The target is a DUF465 domain-containing protein from Alphaproteobacteria. Its site is a helical surface where charged side chains surround a few nonpolar ones.

Target sequence: MNDDDDPAELLARLKEEHRLLDEEIERKRASGKADQLELARLKKAKLALKDRIADLDDQITPDIIA

Starting antibody Fv: VH: QVQLVQSGAEVKKPGASVKVSCKASGYTFTDYYINWMRQAPGQGLEWMGWIDPLYGVTKYADKFQGRVTFTLDTSISTAYMELSRLRSDDTAVYYCARRDLDDDTLDYWGQGTLVTVSS VL: DVVMTQSPLSLPVTLGQPASISCRSSQSLEDSEGKTDLHWYLQKPGQSPQLLIYKASNRASGVPDRFSGSGSGTDFTLKISRVEAEDVGVYYCMQSLKSPLTFGQGTKLEIK

Computed backbone of the complex, before any changes:
């Protein structure tokens, strides 16, 4: 399946996953139900996804200045 | 109130190691990453990496990979940074800071620890 | 690495006058949600840095409204509408979009 994904399509998918995760975190926060461990876990996953996005973006548009 | 209190100043010789502590209070220690920065005398700020206090997962800036180690003692809400094979250009004030995961900022900083490396 | 470039590096200002500090990044700081991962810190003499502005334009808690941030993409500005004595120190911009986190060189604000 994903062997056919080009890097630009993967990047777009990861950006969408990041957006959806941000919405889930906001939904849980707004609910007023304070499961702080679960919120912390979700926020850490969001940061990890941001790092993946940044790494992939660097691969697609690398700095080739000598 | 959130507070990060660091260990005192250190004087080291080249080739030695230093371990700086950062004790957190006023919040749930395991809910936020601890980031480490340094600032050479008269210079700007340089990021060294972070640690997740819940699981011990780390990320190190490439410049320090292989020389820096972040560790924890969660029973006393304390993070540690150890820098090995010290050189004179490692002389700096070392800071810990809490990384806010909502806005991805460094919202609370320790007071800094001066590490001087001289022969 | 994302290079952050501040200007001016030295900023003498008369009390009560406005001040403006520029920060430019070597690449866009917009995240996948269109938010800007650009933040401003003040390091007062003898102190550790403190957060002033986050996400380009939001004041941190307790920061007076004479401080404002603006900009997007690669060009950002911190403004102080009326400089007061307690504003003396070194101002840094920082990006948190990509690792390593990187800071500008700093702008030293002084009262002349």
């Amino acid at each position: 399946m994903n062997d056919d994904d080009d890097p630009a399509e993967l990047l777009a998918r990861l950006k969408e996953e990041h957006r959806l995760l941000d919405e889930e975190i906001e939904r849980k926060r707004a609910s007023g139900k304070a499961d702080q461990l679960e919120l912390a876990r979700l926020k850490k996953a969001k940061l990890a996804l941001k790092d993946r996005i940044a790494d992939l973006d660097d691969q697609i548009t690398p700095d080739i200045i000598a | 109130q959130v507070q990060l209190v660091q260990s005192g100043a250190e004087v080291k010789k080249p080739g030695a190691s230093v371990k700086v502590s950062c004790k957190a209070s006023g919040y749930t220690f395991t809910d936020y990453y601890i980031n480490w920065m340094r600032q050479a005398p008269g210079q700007g700020l340089e990021w060294m990496g972070w640690i997740d206090p819940l699981y011990g997962v780390t990320k190190y800036a490439d410049k320090f990979q292989g020389r820096v180690t972040f560790t924890l003692d969660t029973s006393i809400s304390t993070a540690y940074m150890e820098l090995s094979r010290l050189r004179s250009d490692d002389t700096a004030v070392y800071y810990c800071a809490r990384r806010d995961l909502d806005d991805d900022t460094l919202d609370y900083w320790g007071q800094g620890t001066l590490v001087t490396v001289s022969s | 690495d994302v290079v952050m470039t501040q200007s001016p590096l030295s900023l003498p200002v008369t009390l009560g006058q406005p001040a403006s500090i520029s920060c430019r990044s070597s690449q866009s700081l917009e995240d996948s949600e269109g938010k800007t991962d650009l933040h401003w810190y003040l390091q007062k003499p003898g102190q550790s840095p403190q957060l002033l502005i986050y996400k380009a334009s939001n004041r941190a808690s307790g920061v007076p409204d004479r401080f404002s941030g603006s900009g997007s993409g690669t060009d950002f500005t911190l403004k102080i509408s009326r400089v007061e004595a307690e504003d003396v120190g070194v101002y840094y911009c920082m990006q948190s979009l990509k690792s390593p986190l990187t800071f500008g060189q700093g702008t030293k604000l002084e009262i002349k």

Every structure and binding effect here comes from computational prediction, not measurement. Numbering is sequential along each chain. Antibody residues are marked heavy or light, and all others are the target's. Each trial mutates the incumbent, the best design so far.

## Trial 1

Q: Heavy Asp31 touches Ala40, heavy Asp52 salt-bridges Lys44, and light Ser32 touches Lys15 and hydrogen-bonds to His18. What follows from mutating heavy aspartate 31 to asparagine, heavy aspartate 52 to threonine and light serine 32 to asparagine?

A: A large predicted loss, with no reliable pose. Removing the charge that pairs with Lys44 may contribute.

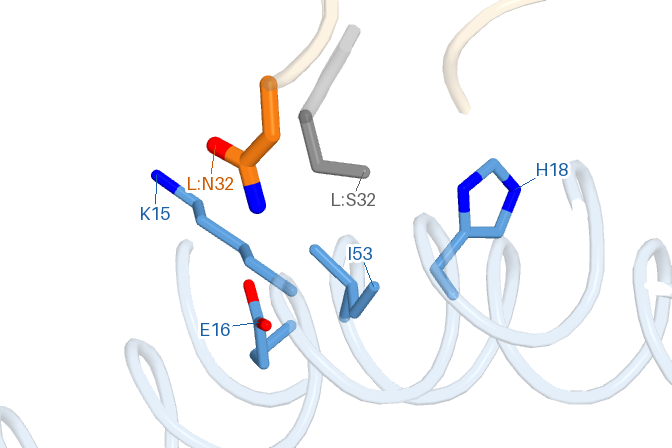
Light serine 32 to asparagine is overlaid on the earlier pose, old side chain gray and new orange, with target Lys15, Glu16, His18 and Ile53 blue. Each close-up shows one of several predicted models, with close polar atoms joined by dashes; the discussion ignores those that don't recur across predictions.

## Trial 2

Q: Light Ser96 has a backbone hydrogen bond with Lys50. What about light serine 96 to glutamate, plus light serine 32 to alanine beside His18?

A: Predicted binding is reduced. The pose is uncertain, but alanine lacks a hydroxyl to offer His18.

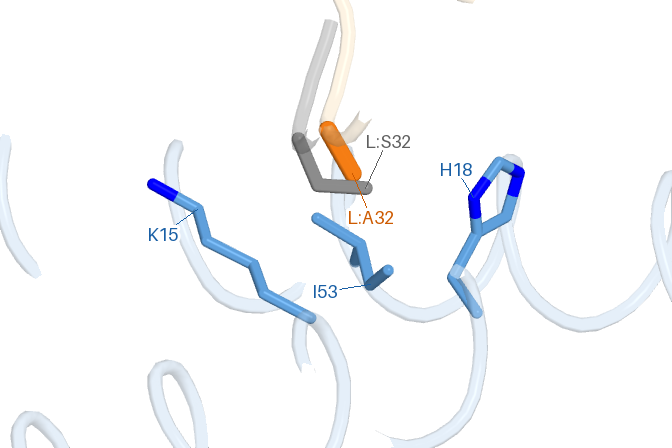
Light serine 32 to alanine appears with Lys15, His18 and Ile53.

## Trial 3

Q: Heavy Arg99 grazes Leu47, and light Leu97 grazes Lys50 and Ala54. How do heavy arginine 99 to tryptophan, light leucine 97 to glutamine and, beside His18, light serine 32 to tryptophan fare?

A: The variant underperforms in silico. Without a dependable pose, contacts cannot explain why.

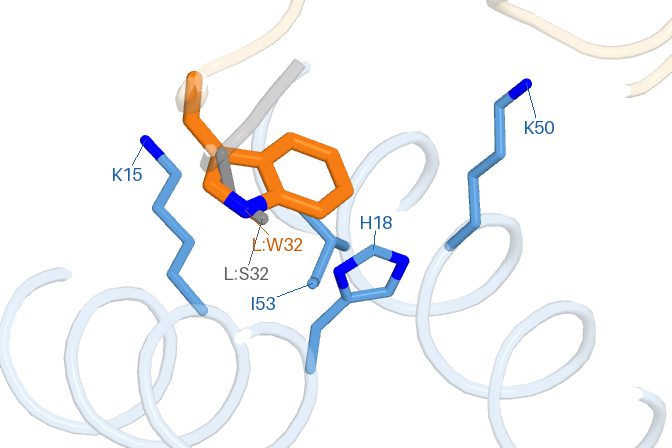
Light serine 32 to tryptophan appears with Lys15, His18, Lys50 and Ile53.

## Trial 4

Q: Heavy Asp102 salt-bridges Arg29 and Lys43. What if heavy aspartate 102 to tyrosine joins light serine 32 to threonine and light leucine 97 to valine?

A: The modelled interaction gets much weaker and its geometry is unclear. Neutral tyrosine may suit those basic neighbours poorly.

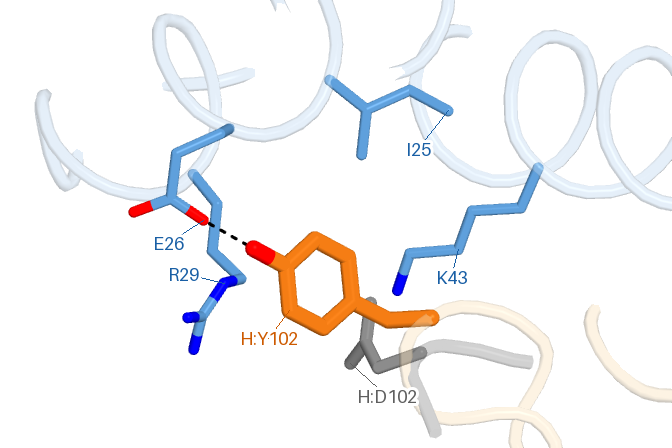
Heavy aspartate 102 to tyrosine appears with Arg29 and Lys43.

## Trial 5

Q: Heavy Asp52 pairs with Lys44, and light Lys98 with Asp57 and Asp58. What comes of heavy aspartate 52 to tryptophan and light lysine 98 to isoleucine?

A: Predicted binding is sharply reduced. No trustworthy pose emerges, perhaps because hydrophobic side chains replace complementary charges.

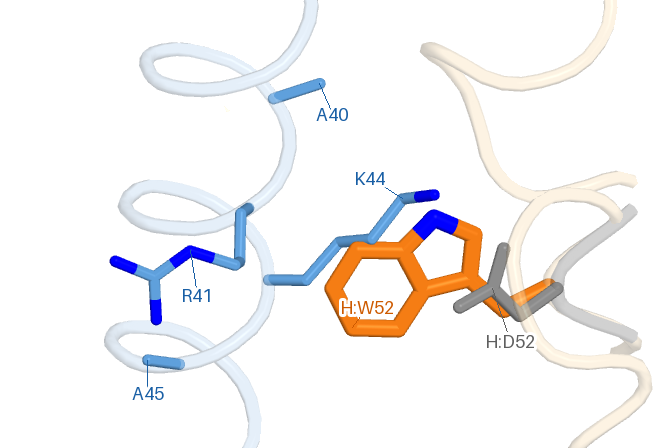
Heavy aspartate 52 to tryptophan is overlaid on the earlier pose near Arg41 and Lys44.

## Trial 6

Q: Heavy Leu101 rests against Lys43 and Lys44, while light Asp37 and light Ser96 engage Lys50. What about heavy leucine 101 to glutamine, light aspartate 37 to tyrosine and light serine 96 to aspartate?

A: They bring a large predicted loss. Placement is uncertain, though nonpolar packing and a salt bridge to Lys50 are plausible casualties.

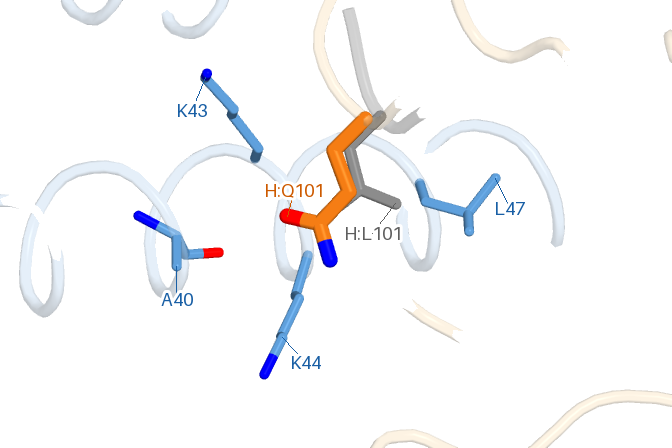
Heavy leucine 101 to glutamine is overlaid on the earlier pose near Lys43 and Lys44.

## Trial 7

Q: Heavy Lys59 pairs with Asp51, heavy Asp104 with Lys50, and light Lys98 with Asp57 and Asp58. How do heavy lysine 59 to isoleucine, heavy aspartate 104 to tryptophan and light lysine 98 to arginine fare?

A: This combination badly underperforms in silico, without a settled pose. Both heavy mutations remove paired charges, a possible cause.

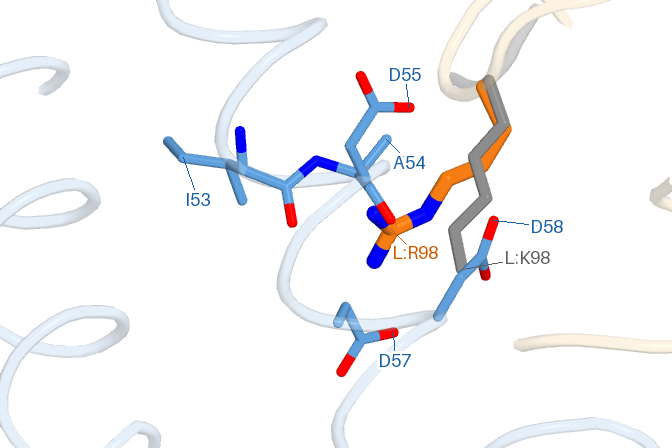
Light lysine 98 to arginine is overlaid on the earlier pose near Asp57 and Asp58.

## Trial 8

Q: Heavy Asp100 has no consistent target contact, and light Ser32 meets Lys15 and His18. What follows from heavy aspartate 100 to serine and light serine 32 to tryptophan?

A: Predicted binding is improved, and both mutations enter the incumbent. Light Trp32 lies against Lys15, His18, Lys50 and Ile53, while heavy Ser100 brushes Leu47. Heavy Lys59 gains a salt bridge to Asp55, and light Glu33 loses contact with His18.

The broad indole ring probably buries more surface than serine. Yet it also appeared in trial 3, so the accompanying mutations matter, and neither change here earns sole credit.

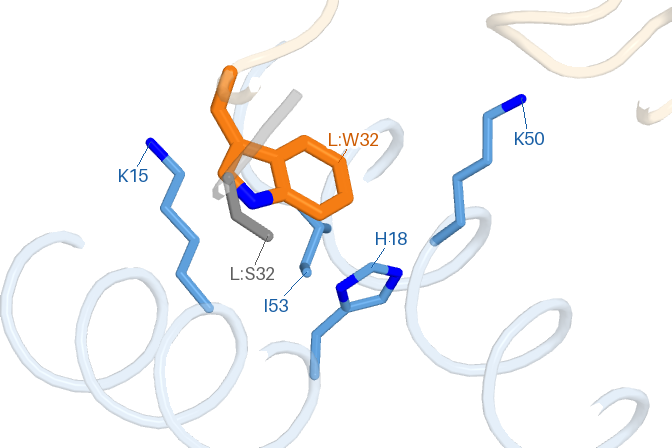
Light serine 32 to tryptophan appears with Lys15, His18, Lys50 and Ile53.

## Trial 9

Q: Heavy Arg99 now touches Leu47 and pairs with Asp51, heavy Ser100 brushes Leu47, and light Lys98 pairs with Asp58. What about heavy arginine 99 to glutamate, heavy serine 100 to aspartate and light lysine 98 to arginine?

A: The modelled interaction gets far weaker. The pose is unreliable, but the added acids could repel Asp51.

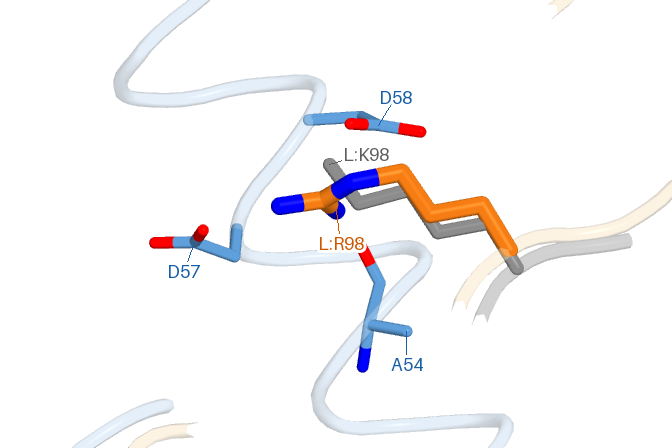
Light lysine 98 to arginine is overlaid on the earlier pose near Ala54, Asp57 and Asp58.

## Trial 10

Q: Heavy Arg99, light Asp37 and light Lys98 pair with Asp51, Lys50 and Asp58, respectively. What comes of heavy arginine 99 to glutamine, light aspartate 37 to alanine and light lysine 98 to leucine?

A: A steep predicted loss, with no clear pose. Giving up those salt bridges is the likely cost.

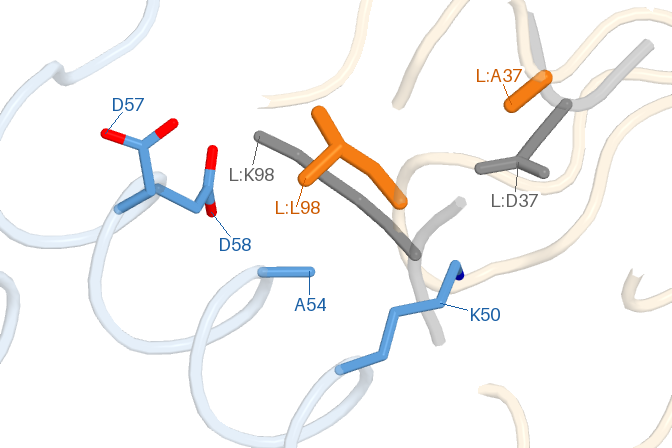
Light lysine 98 to leucine and light aspartate 37 to alanine appear with Lys50, Asp57 and Asp58.

## Trial 11

Q: At positions meeting Asp51, Lys50 and, faintly, Ala54, how do heavy arginine 99 to histidine, light aspartate 37 to isoleucine and light leucine 97 to valine fare?

A: Predicted binding is greatly reduced. The geometry is doubtful, but isoleucine and mostly neutral histidine probably cannot sustain the charge pairing.

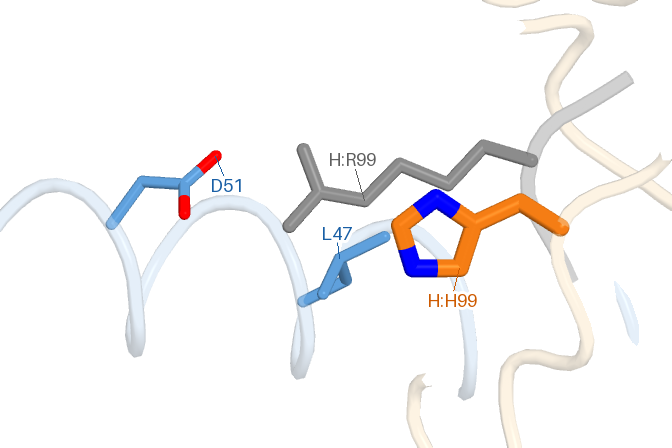
Heavy arginine 99 to histidine appears with Leu47 and Asp51.

## Trial 12

Q: Heavy Tyr33 lies against Lys44 and Leu47, heavy Asp52 pairs with Lys44, and heavy Asp102 with Lys43. What about heavy tyrosine 33 to serine, heavy aspartate 52 to isoleucine and heavy aspartate 102 to arginine?

A: The design severely underperforms in silico and cannot be placed reliably. Lost aromatic packing and mismatched charges may both contribute.

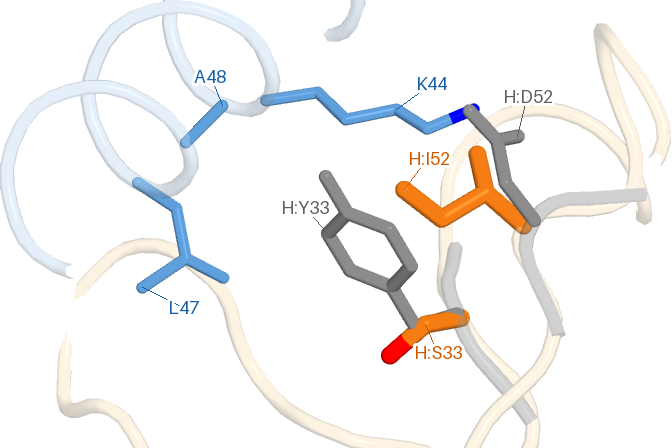
Heavy tyrosine 33 to serine and heavy aspartate 52 to isoleucine are overlaid on the earlier pose near Lys44 and Leu47.

## Trial 13

Q: Heavy Asp31 touches Ala40, heavy Ser100 brushes Leu47, and heavy Leu101 covers Ala40, Lys43 and Lys44. What follows from heavy aspartate 31 to lysine, heavy serine 100 to asparagine and heavy leucine 101 to phenylalanine?

A: The modelled interaction gets weaker. Heavy Lys31 touches Gln36 and Ala40, heavy Asn100 makes no lasting contact, and heavy Phe101 trades Ala40 for Leu47. Extra positive charge or bulk may fit this basic stretch poorly.

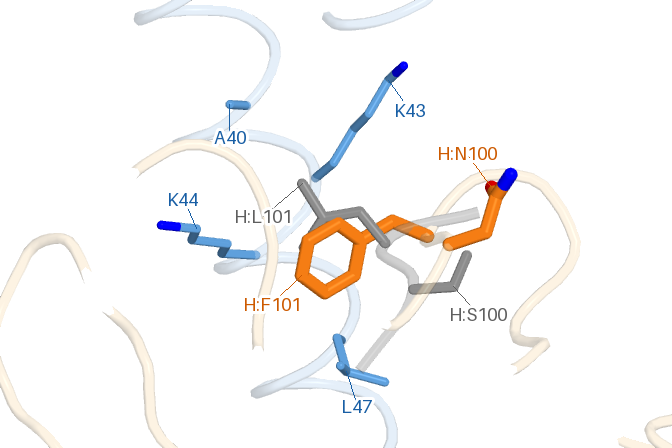
Heavy leucine 101 to phenylalanine and heavy serine 100 to asparagine appear with Ala40, Lys43, Lys44 and Leu47.

## Trial 14

Q: Heavy Asp31 meets Ala40, heavy Tyr33 meets Lys44 and Leu47, and light Gln27 hydrogen-bonds to Asp63. What comes of heavy aspartate 31 to glycine, heavy tyrosine 33 to phenylalanine and light glutamine 27 to tyrosine?

A: A predicted loss. Heavy Phe33 keeps the ring's contacts, light Tyr27 hydrogen-bonds to Asp57 instead, and heavy Gly31 only skims Ala40 and Lys44. Thinner packing at Ala40 may be responsible.

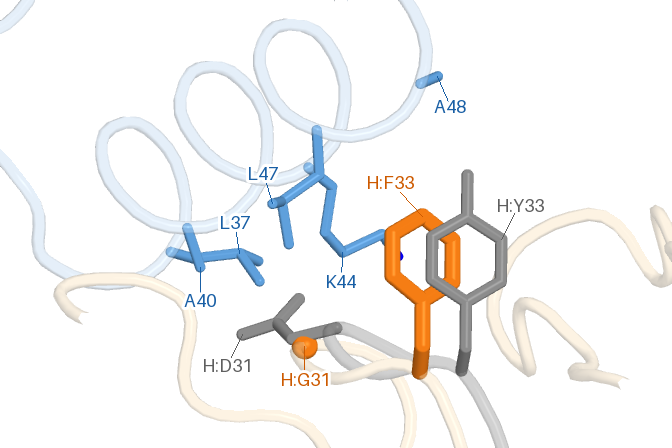
Heavy tyrosine 33 to phenylalanine and heavy aspartate 31 to glycine appear with Ala40, Lys44 and Leu47.

## Trial 15

Q: Heavy Tyr33 meets Lys44 and Leu47, light Leu97 grazes Lys50 and Ala54, and light Leu101 has no consistent contact. How do heavy tyrosine 33 to phenylalanine, light leucine 97 to isoleucine and light leucine 101 to arginine fare?

A: The variant far outperforms the incumbent in silico and replaces it. Light Arg101 salt-bridges Asp51, heavy Phe33 preserves the packing, and light Ile97 brushes Ala54. Heavy Asp102 gains packing against Lys43, while heavy Asp104 nears the like-charged Asp51. The new salt bridge plausibly helps, although no variant isolates it.

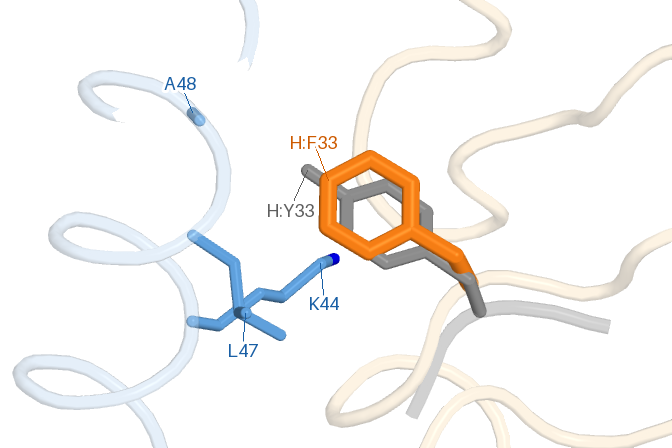
Heavy tyrosine 33 to phenylalanine appears with Lys44, Leu47 and Ala48.

## Trial 16

Q: Heavy Thr30 has a backbone hydrogen bond with Lys44, heavy Thr105 lacks a stable contact, and light Ser99 skims Asp55 and Asp58. What about heavy threonine 30 to isoleucine, heavy threonine 105 to serine and light serine 99 to alanine?

A: Predicted binding is essentially unchanged, so the incumbent stays. Heavy Ile30 keeps the backbone bond, which presumably needs no particular side chain, and neither other new residue holds a contact. Light Arg101 loses its bridge to Asp51, but heavy Asp104 no longer crowds that charge. These effects may cancel, or the bridge may matter less than it seemed.

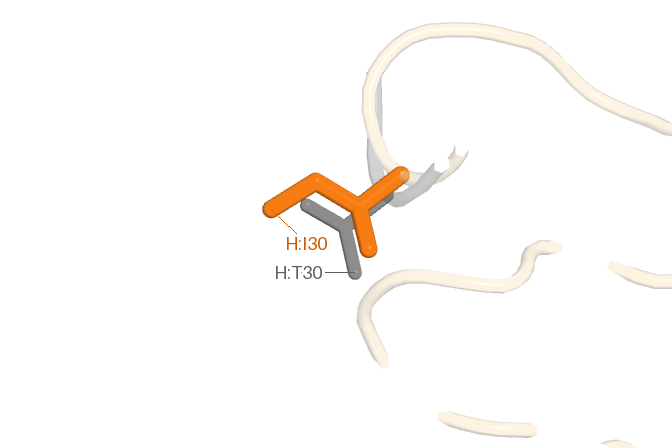
Heavy threonine 30 to isoleucine appears with no target residue close enough to draw.

## What the target wants

The best design comes from trial 15, a large predicted gain over the start. It carries heavy Phe33, heavy Ser100, light Trp32, light Ile97 and light Arg101.

Final sequence: VH: QVQLVQSGAEVKKPGASVKVSCKASGYTFTDYFINWMRQAPGQGLEWMGWIDPLYGVTKYADKFQGRVTFTLDTSISTAYMELSRLRSDDTAVYYCARRSLDDDTLDYWGQGTLVTVSS VL: DVVMTQSPLSLPVTLGQPASISCRSSQSLEDWEGKTDLHWYLQKPGQSPQLLIYKASNRASGVPDRFSGSGSGTDFTLKISRVEAEDVGVYYCMQSIKSPRTFGQGTKLEIK

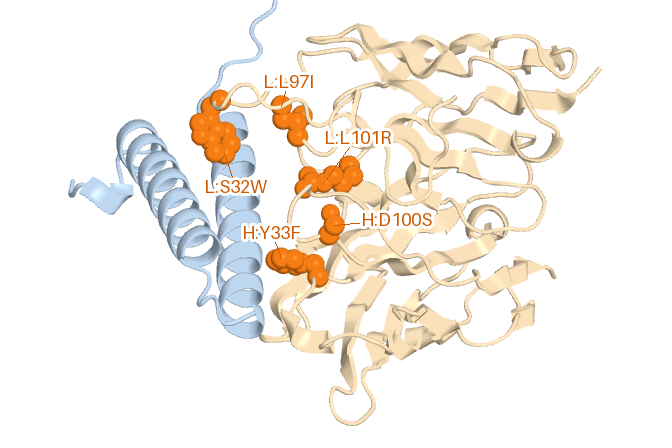
The final complex shows the target pale blue and the binder pale orange, with side chains changed from the start as orange spheres.

The predictions favor matched charges. Acids at heavy 52 and heavy 102 meet Lys44 and Lys43, and those at heavy 104 and light 37 meet Lys50. Basic side chains face the acidic stretch: heavy 99 and light 101 at Asp51, heavy 59 at Asp55, and light 98 at Asp58.

For packing, they favor an aromatic ring at heavy 33 against Lys44 and Leu47, leucine at heavy 101, and tryptophan at light 32, accompanied by serine at heavy 100. They generally disfavor neutralizing or reversing the paired charges, or stripping side chains from heavy 31 and heavy 33. Because mutations always came in groups, each single-position preference remains an inference.